# Fitting a minibinder to the strands and loops of a cupin domain

The binder covers a patch of β-strands and bordering loops on a cupin domain-containing protein from Mycobacteriales. The strands present leucine, valine and isoleucine side chains beside an arginine, while the loops add histidine, threonine, proline and more arginines. Every structure and binding effect described here is predicted by computation, not measured.

Target sequence: MANPSNESWTLLTGLANSYPGDAEAISHHPYRIPRTDDQRAVPNLKVIERLDGATVVRLAFRPGDSMADHTAPSPILIFGQVGEIAVTISNDDGETSTVSLEPGTALHIAARKVHSLSADNPATATLVILQAD

Starting minibinder, 69 residues: SLSNLSPEEKEKLFEEIAEAIEKNPSLFSEDFISLFREARRLFKESGGKSLEAQYLLGVLRAQVKAALQ

This is the structural model for those sequences.
């Protein structure tokens, strides 16, 4: 279903959806289900909307899902919705800090900072990729 | 890091992901492949300037590395 919208606004719905819907696609991937020795599960990433100045992505974590270290070319906001997500951010000196992204909190990550995400329990978050200059 | 790469070098990374998917089709869901194709399209259409495509390149590359480890 499409989000309600007109020329002035868009209502973003389904941001906290995790199970059973979109998470099933990840859970049925045969090589994404951890083998006992090496494989890690990855979260579901779904682009919800591409808006003027922002792209909105839902992240849905099964227990043990992680996103490995990566960077963004622009600042991002990550809003915690369901469950808890551990976000680890590295500074330019390689020192790391870990922040718990809980429901009702949001994390701003500056451009080009290395970060990773993981969840021990089912969790969702909304990622906003800022496309401002 | 990706931020120091030229658009040409970033396109090479998209090609490496495409090759990894082709060599290992059972490791990647249809949703993952669709996301990759869309990110690559956005990157090409923007002449390498789309911040969304650049962010997704970083995410997709990290996930391919994790899947292949």
């Amino acid at each position: 279903m499409a989000n309600p919208s007109n020329e002035s606004w868009t209502l973003l719905t389904g941001l906290a959806n995790s199970y059973p819907g979109d998470a099933e696609a990840i859970s049925h991937h045969p090589y994404r289900i951890p083998r006992t020795d090496d494989q890690r599960a990855v979260p579901n990433l779904k682009v919800i909307e591409r808006l003027d100045g922002a792209t909105v992505v839902r992240l849905a974590f099964r227990p043990g899902d992680s996103m490995a270290d990566h960077t963004a070319p622009s600042p991002i906001l990550i809003f915690g919705q369901v469950g808890e997500i551990a976000v680890t951010i590295s500074n330019d000196d390689g020192e790391t800090s870990t922040v718990s992204l809980e429901p009702g909190t949001a994390l701003h990550i500056a451009a080009r900072k290395v970060h990773s995400l993981s969840a021990d329990n089912p969790a969702t978050a909304t990622l906003v990729i800022l496309q401002a200059d | 890091s990706l931020s120091n790469l030229s658009p040409e070098e970033k396109e090479k990374l998209f090609e490496e992901i495409a090759e990894a998917i082709e060599k290992n089709p059972s490791l990647f869901s249809e949703d993952f492949i669709s996301l990759f194709r869309e990110a690559r399209r956005l990157f090409k259409e923007s002449g390498g300037k789309s911040l969304e495509a650049q962010y997704l390149l970083g995410v997709l590359r990290a996930q391919v590395k994790a899947a292949l480890q």

The binder's third helix makes most of the starting contacts. Its Y55 hydrogen-bonds to target H70 and lies against target A72, I76, L127 and I129. Binder E52, on the same helix, and E38, on helix 2, both form salt bridges with target R50. Substitutions are always in the binder, and each variant is compared with its parent, the best design so far.

## The faces of helices 2 and 3

F32→Y and E38→D in helix 2, with V59→E in helix 3, rank worse. In the parent, F32 has no stable contact, E38 pairs with target R50, and V59 rests against target M67 and H70. The variant cannot be placed reliably, so its contacts are unknown. Putting a charge against methionine may be costly, as may shortening the acid that reaches the arginine.

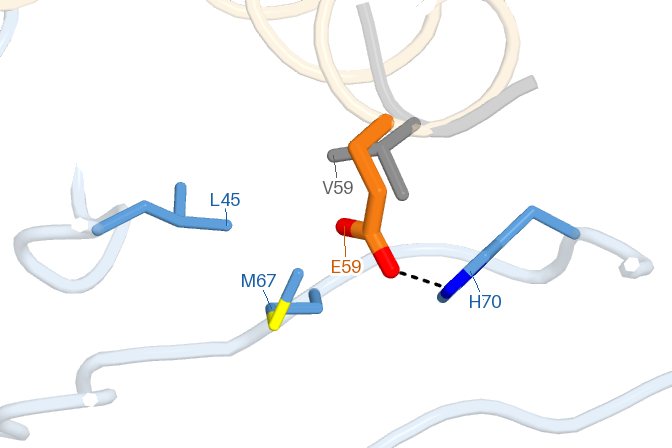
V59→E near target L45, M67 and H70, with the old side chain gray, the new one orange and target residues blue. These views use one predicted model apiece and draw its polar contacts as dashes; the description keeps to bonds found in a majority of the models.

S26→E in a loop, with E52→D and Y55→K in helix 3, is strongly disfavored by the calculation. S26 only grazes target P30, but E52 bonds to target R50 and T55, and Y55 covers a largely hydrophobic patch. No dependable binding mode emerges. Lysine is plausibly a poor replacement for the ring, though the three effects cannot be separated.

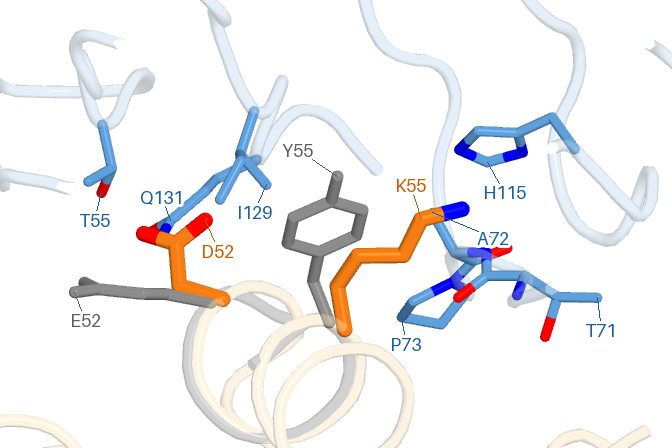
Y55→K and E52→D, laid onto the parent's pose, near target T55, A72, H115 and I129.

With F32→Q alone, predicted affinity increases. This helix 2 position goes from no stable contact to a light touch on target V42, and binder Y55 gains contact with target T71. A polar side chain may suit the edge of the interface better than an unengaged aromatic ring. This variant becomes the parent.

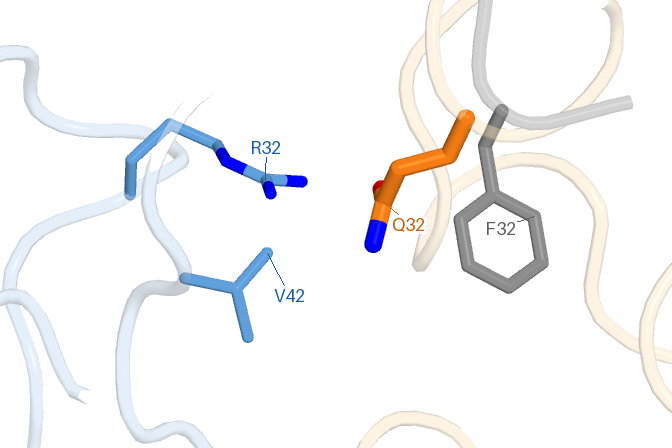
F32→Q beside target R32 and V42.

Combining the loop substitutions S3→W and F28→E with E52→N ranks far worse. In the parent, S3 brushes target R112 and F28 has no lasting partner. The variant's placement is uncertain, but neutral asparagine cannot reproduce E52's salt bridge to target R50, which is one possible cause.

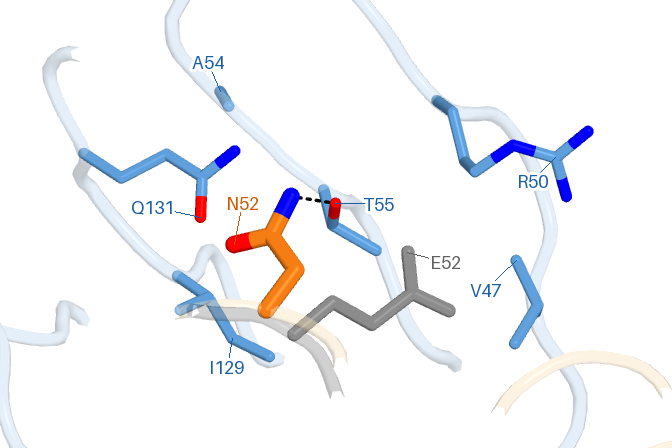
E52→N among target R50, T55, I129 and Q131.

L42→Y, alone in helix 2, sharply decreases predicted affinity. Leucine lies against target R50. Tyrosine keeps that contact and adds a hydrogen bond to the arginine, while binder Y55 gains one to target H115. These contacts do not explain the loss, and they show that extra hydrogen bonds in a model need not improve its ranking.

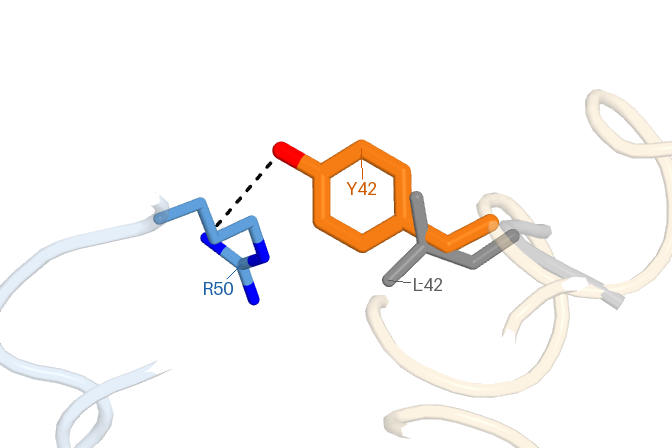
L42→Y next to target R50.

The calculation disfavors Q32→F and I33→L in helix 2 together with L51→K in helix 3. Position 32 loses its touch on target V42, and position 33 stays out of contact. K51 keeps leucine's contacts with target P73 and Q131 and adds target S74, while the binder shifts. Undoing the earlier glutamine substitution probably contributes.

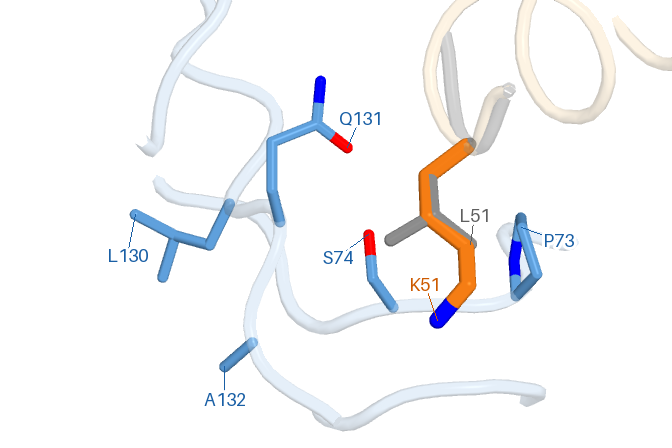
L51→K beside target P73, S74 and Q131.

A variant carrying F28→E in a loop, L35→R in helix 2 and A66→Y in helix 3 ranks far worse. Of the original residues, only L35 has a steady partner, target L45. Replacing that leucine pairing with a charged group could spoil a hydrophobic contact, but there is no trustworthy complex in which to check.

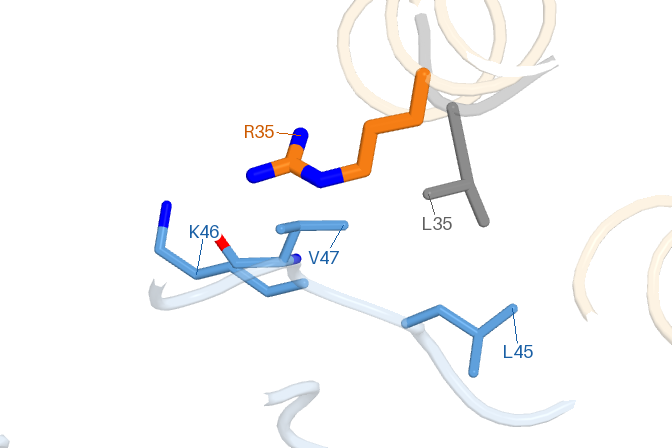
L35→R near target L45, K46 and V47.

Predicted affinity also falls steeply with L35→M and E52→W. Methionine remains hydrophobic and might still suit target L45. Tryptophan, however, puts a bulky neutral ring where glutamate bonds to target R50 and T55. That looks like the more disruptive change, although the variant finds no convincing position on the target.

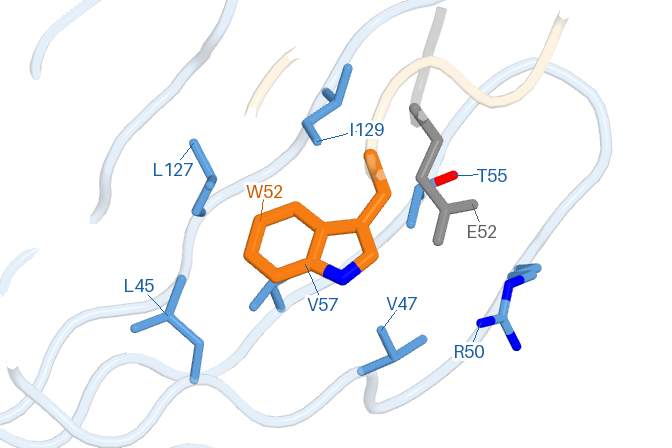
E52→W among target V47, R50, T55 and I129.

D31→E and L42→V in helix 2, plus Q54→K in helix 3, rank worse. D31's hydrogen bond to target N44 dwindles to a faint contact with the longer glutamate, and valine scarcely reaches target R50. K54 lies against target P73 as glutamine does. Side-chain length on helix 2 may therefore matter even when the chemistry is conserved.

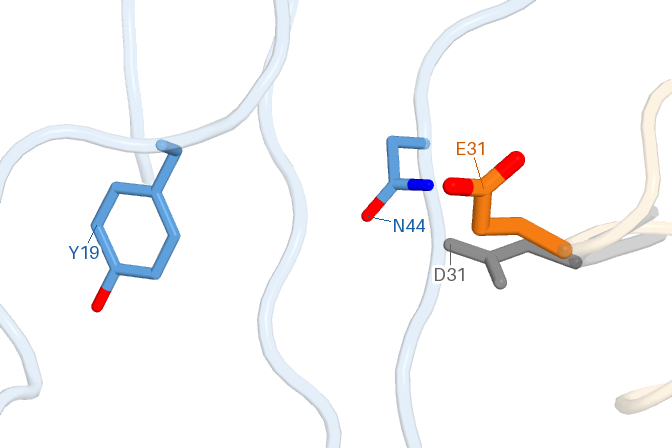
D31→E with target Y19 and N44.

E38→D, L42→V and A62→G leave the ranking essentially unchanged. The shorter D38 loses the salt bridge to target R50, V42 still meets that arginine, and G62 in helix 3 gives up contact with target A68. New contacts may compensate: binder E52 reaches target I129, and binder Y55 meets target I76 and hydrogen-bonds to target H115. The parent still carries only F32→Q.

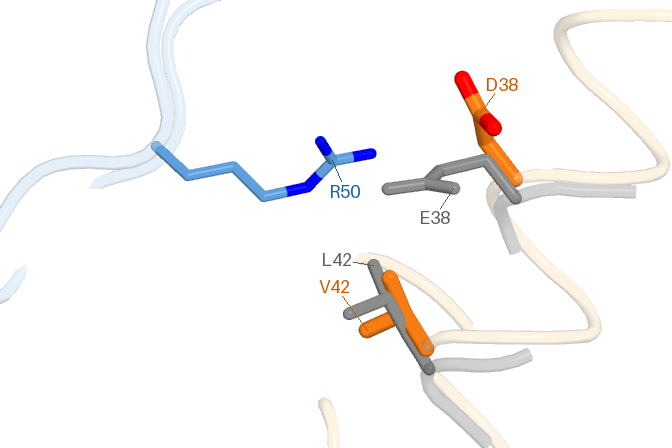
E38→D and L42→V around target R50.

## The target loops around T71 and R112

S3→H and N4→D, in the binder's N-terminal loop, are favored by the calculation. Where serine only brushes target R112, histidine lies against target T71, A72, P73 and R112. It hydrogen-bonds to the threonine's side chain and backbone, and its own backbone bonds to the arginine. Position 4, previously unengaged, forms a salt bridge with target R112, and the binder shifts. Either substitution could drive the gain, and both are carried forward.

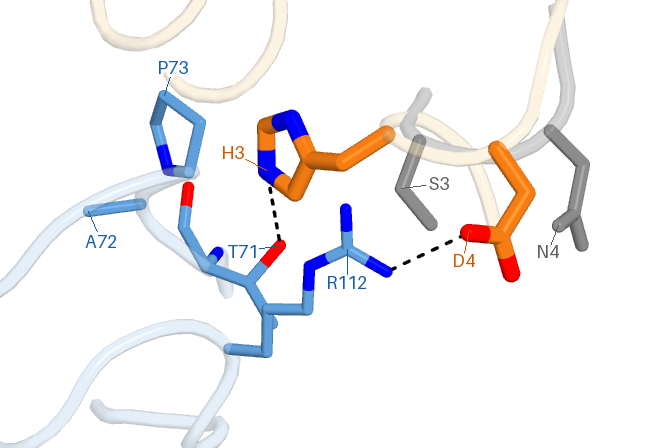
S3→H and N4→D beside target T71, A72, P73 and R112.

Predicted affinity increases with S26→E in a loop and L51→A and G58→S in helix 3. Glycine hardly meets target H70, whereas serine contacts target H70 and T71 and hydrogen-bonds to the latter's backbone. A51 keeps target Q131 but leaves target P73, and position 26 loses a marginal contact with target R40. Binder H3 sheds its two hydrogen bonds involving backbone atoms, and binder E52 gains contact with target I129. The small hydroxyl at 58 is an attractive explanation, but it is not tested alone. All three substitutions enter the parent.

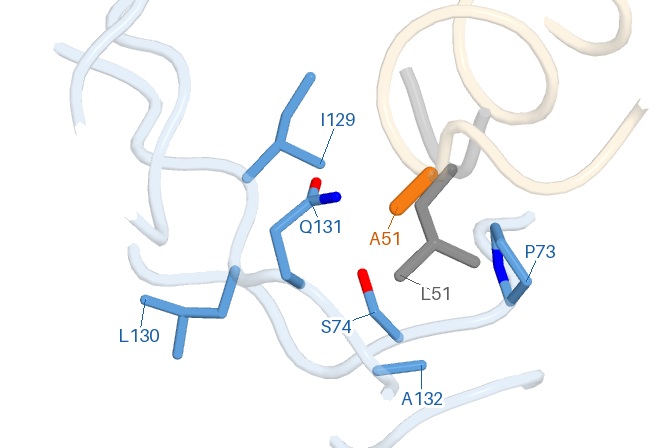
L51→A near target P73, S74 and Q131.

## Helix 3 and the target surface from R40 to I129

A62→G and A66→R, toward the end of helix 3, rank about level with the parent. Glycine loses light contacts with target A68 and D69. Unlike the alanine it replaces, R66 reaches the target, hydrogen-bonding to the backbones of target R40 and S66 and to that serine's side chain. Gain and loss may cancel, or both may be small. Neither substitution is kept.

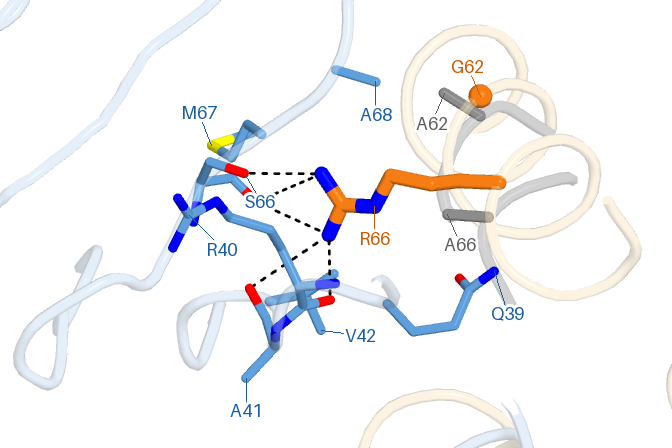
A66→R and A62→G near target R40, S66 and A68.

Predicted affinity holds roughly steady with S29→D in a loop, L42→Y and A66→R. Position 29 trades a faint contact with target H29 for a firmer one with target R32, Y42 meets target R50 more fully than leucine, and R66 again bonds to target R40 and S66. Binder R41 moves away from the like charge of target R50, while binder E52 loses target I129. The tyrosine's earlier penalty is not evident, suggesting that context matters or that its companions offset it. The parent stays.

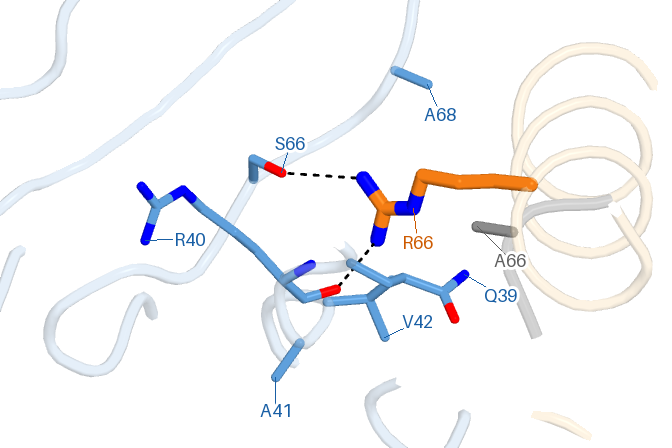
A66→R with target Q39, R40, V42 and S66.

Y55→I, S58→N and A62→L, all in helix 3, are heavily disfavored by the calculation. Isoleucine keeps target A72 and I129 but loses target L127 and the hydrogen bond to target H70. N58 loses the bond to target T71, and binder H3 also gives up much of its hold on that loop. L62 reaches target V42, but added packing apparently cannot replace the aromatic ring and polar network.

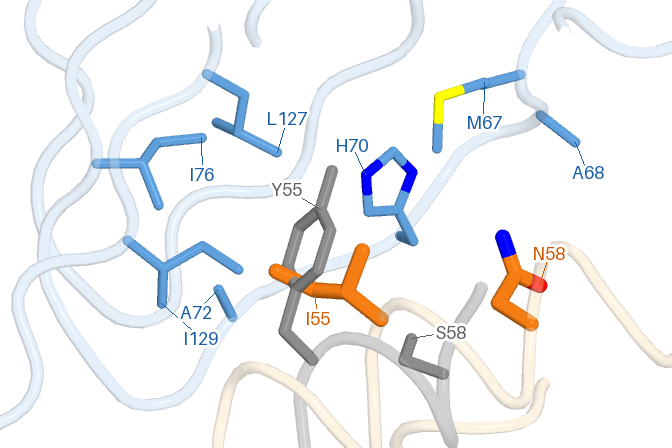
Y55→I and S58→N among target H70, A72, L127 and I129.

E15→D in helix 1, with L56→M and A66→R in helix 3, ranks better. Leucine only skims target L45, whereas the longer, flexible methionine settles against target L45 and V57. R66 bonds to target S66 and the backbone of target R40, and position 15 has no steady contact either way. Since R66 also appears in two variants without a net gain, improved hydrophobic packing by M56 is a reasonable but unproven explanation. All three are carried forward.

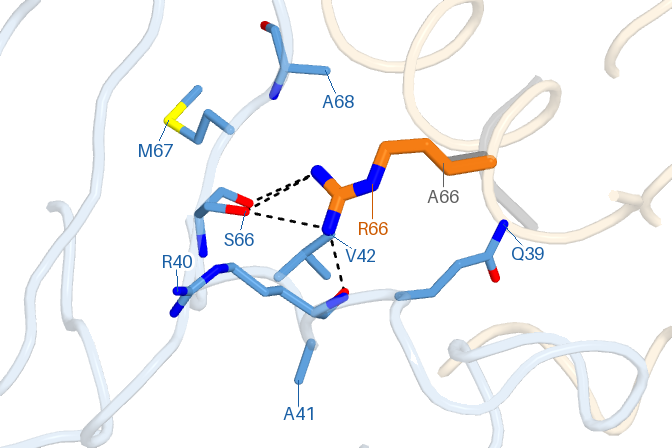
A66→R beside target R40, A41, S66 and M67.

With E52→D and Y55→F in helix 3 and Q69→F at the C-terminus, predicted affinity decreases greatly. D52 retains the bonds to target R50 and T55, and F55 retains the ring contacts but cannot hydrogen-bond to target H70. Position 69 loses slight contacts with target I33 and R35. Binder E38 and M56 also lose packing against target R50 and V57, respectively. The missing hydroxyl and shorter acid may both matter, and the parent is retained.

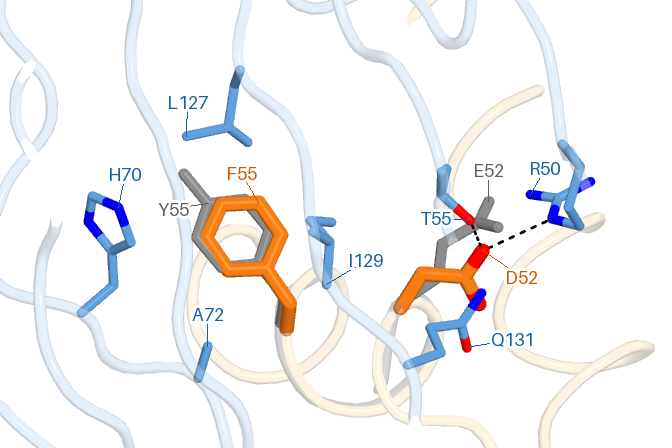
Y55→F and E52→D with target R50, T55, H70 and I129.

## The whole interface

The best design carries S3→H, N4→D, E15→D, S26→E, F32→Q, L51→A, L56→M, G58→S and A66→R. It ranks far better than the start, and its interface is predicted with confidence.

Final sequence: SLHDLSPEEKEKLFDEIAEAIEKNPELFSEDQISLFREARRLFKESGGKSAEAQYMLSVLRAQVKRALQ

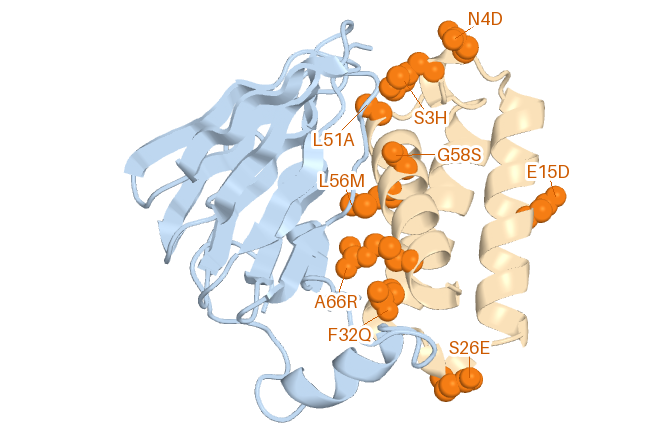
The final complex, with the target pale blue, the binder pale orange and side chains that differ from the start as orange spheres.

The predictions favor a helix 3 with tyrosine at 55, offering a ring to target L127 and I129 and a hydroxyl to target H70, and glutamate at 52, engaging target R50 and T55. Every variant altering either residue ranks far worse, though always alongside other substitutions. Around them, the favored design puts hydrophobic L35, M56 and V59 over target L45, V57 and M67.

At the edges, the predictions favor polar side chains: histidine at 3 with aspartate at 4 near target T71 and R112, serine at 58 by the backbone of target T71, aspartate at 31 for target N44, and glutamine at 32. Only the glutamine's benefit is shown in isolation. Binder E38 and R66 make polar contacts whose value is less clear.

The calculations argue against putting charges at the hydrophobic positions, stripping away the hydrogen bonds to target H70 and T71, and assuming that a larger side chain with an extra bond will rank better.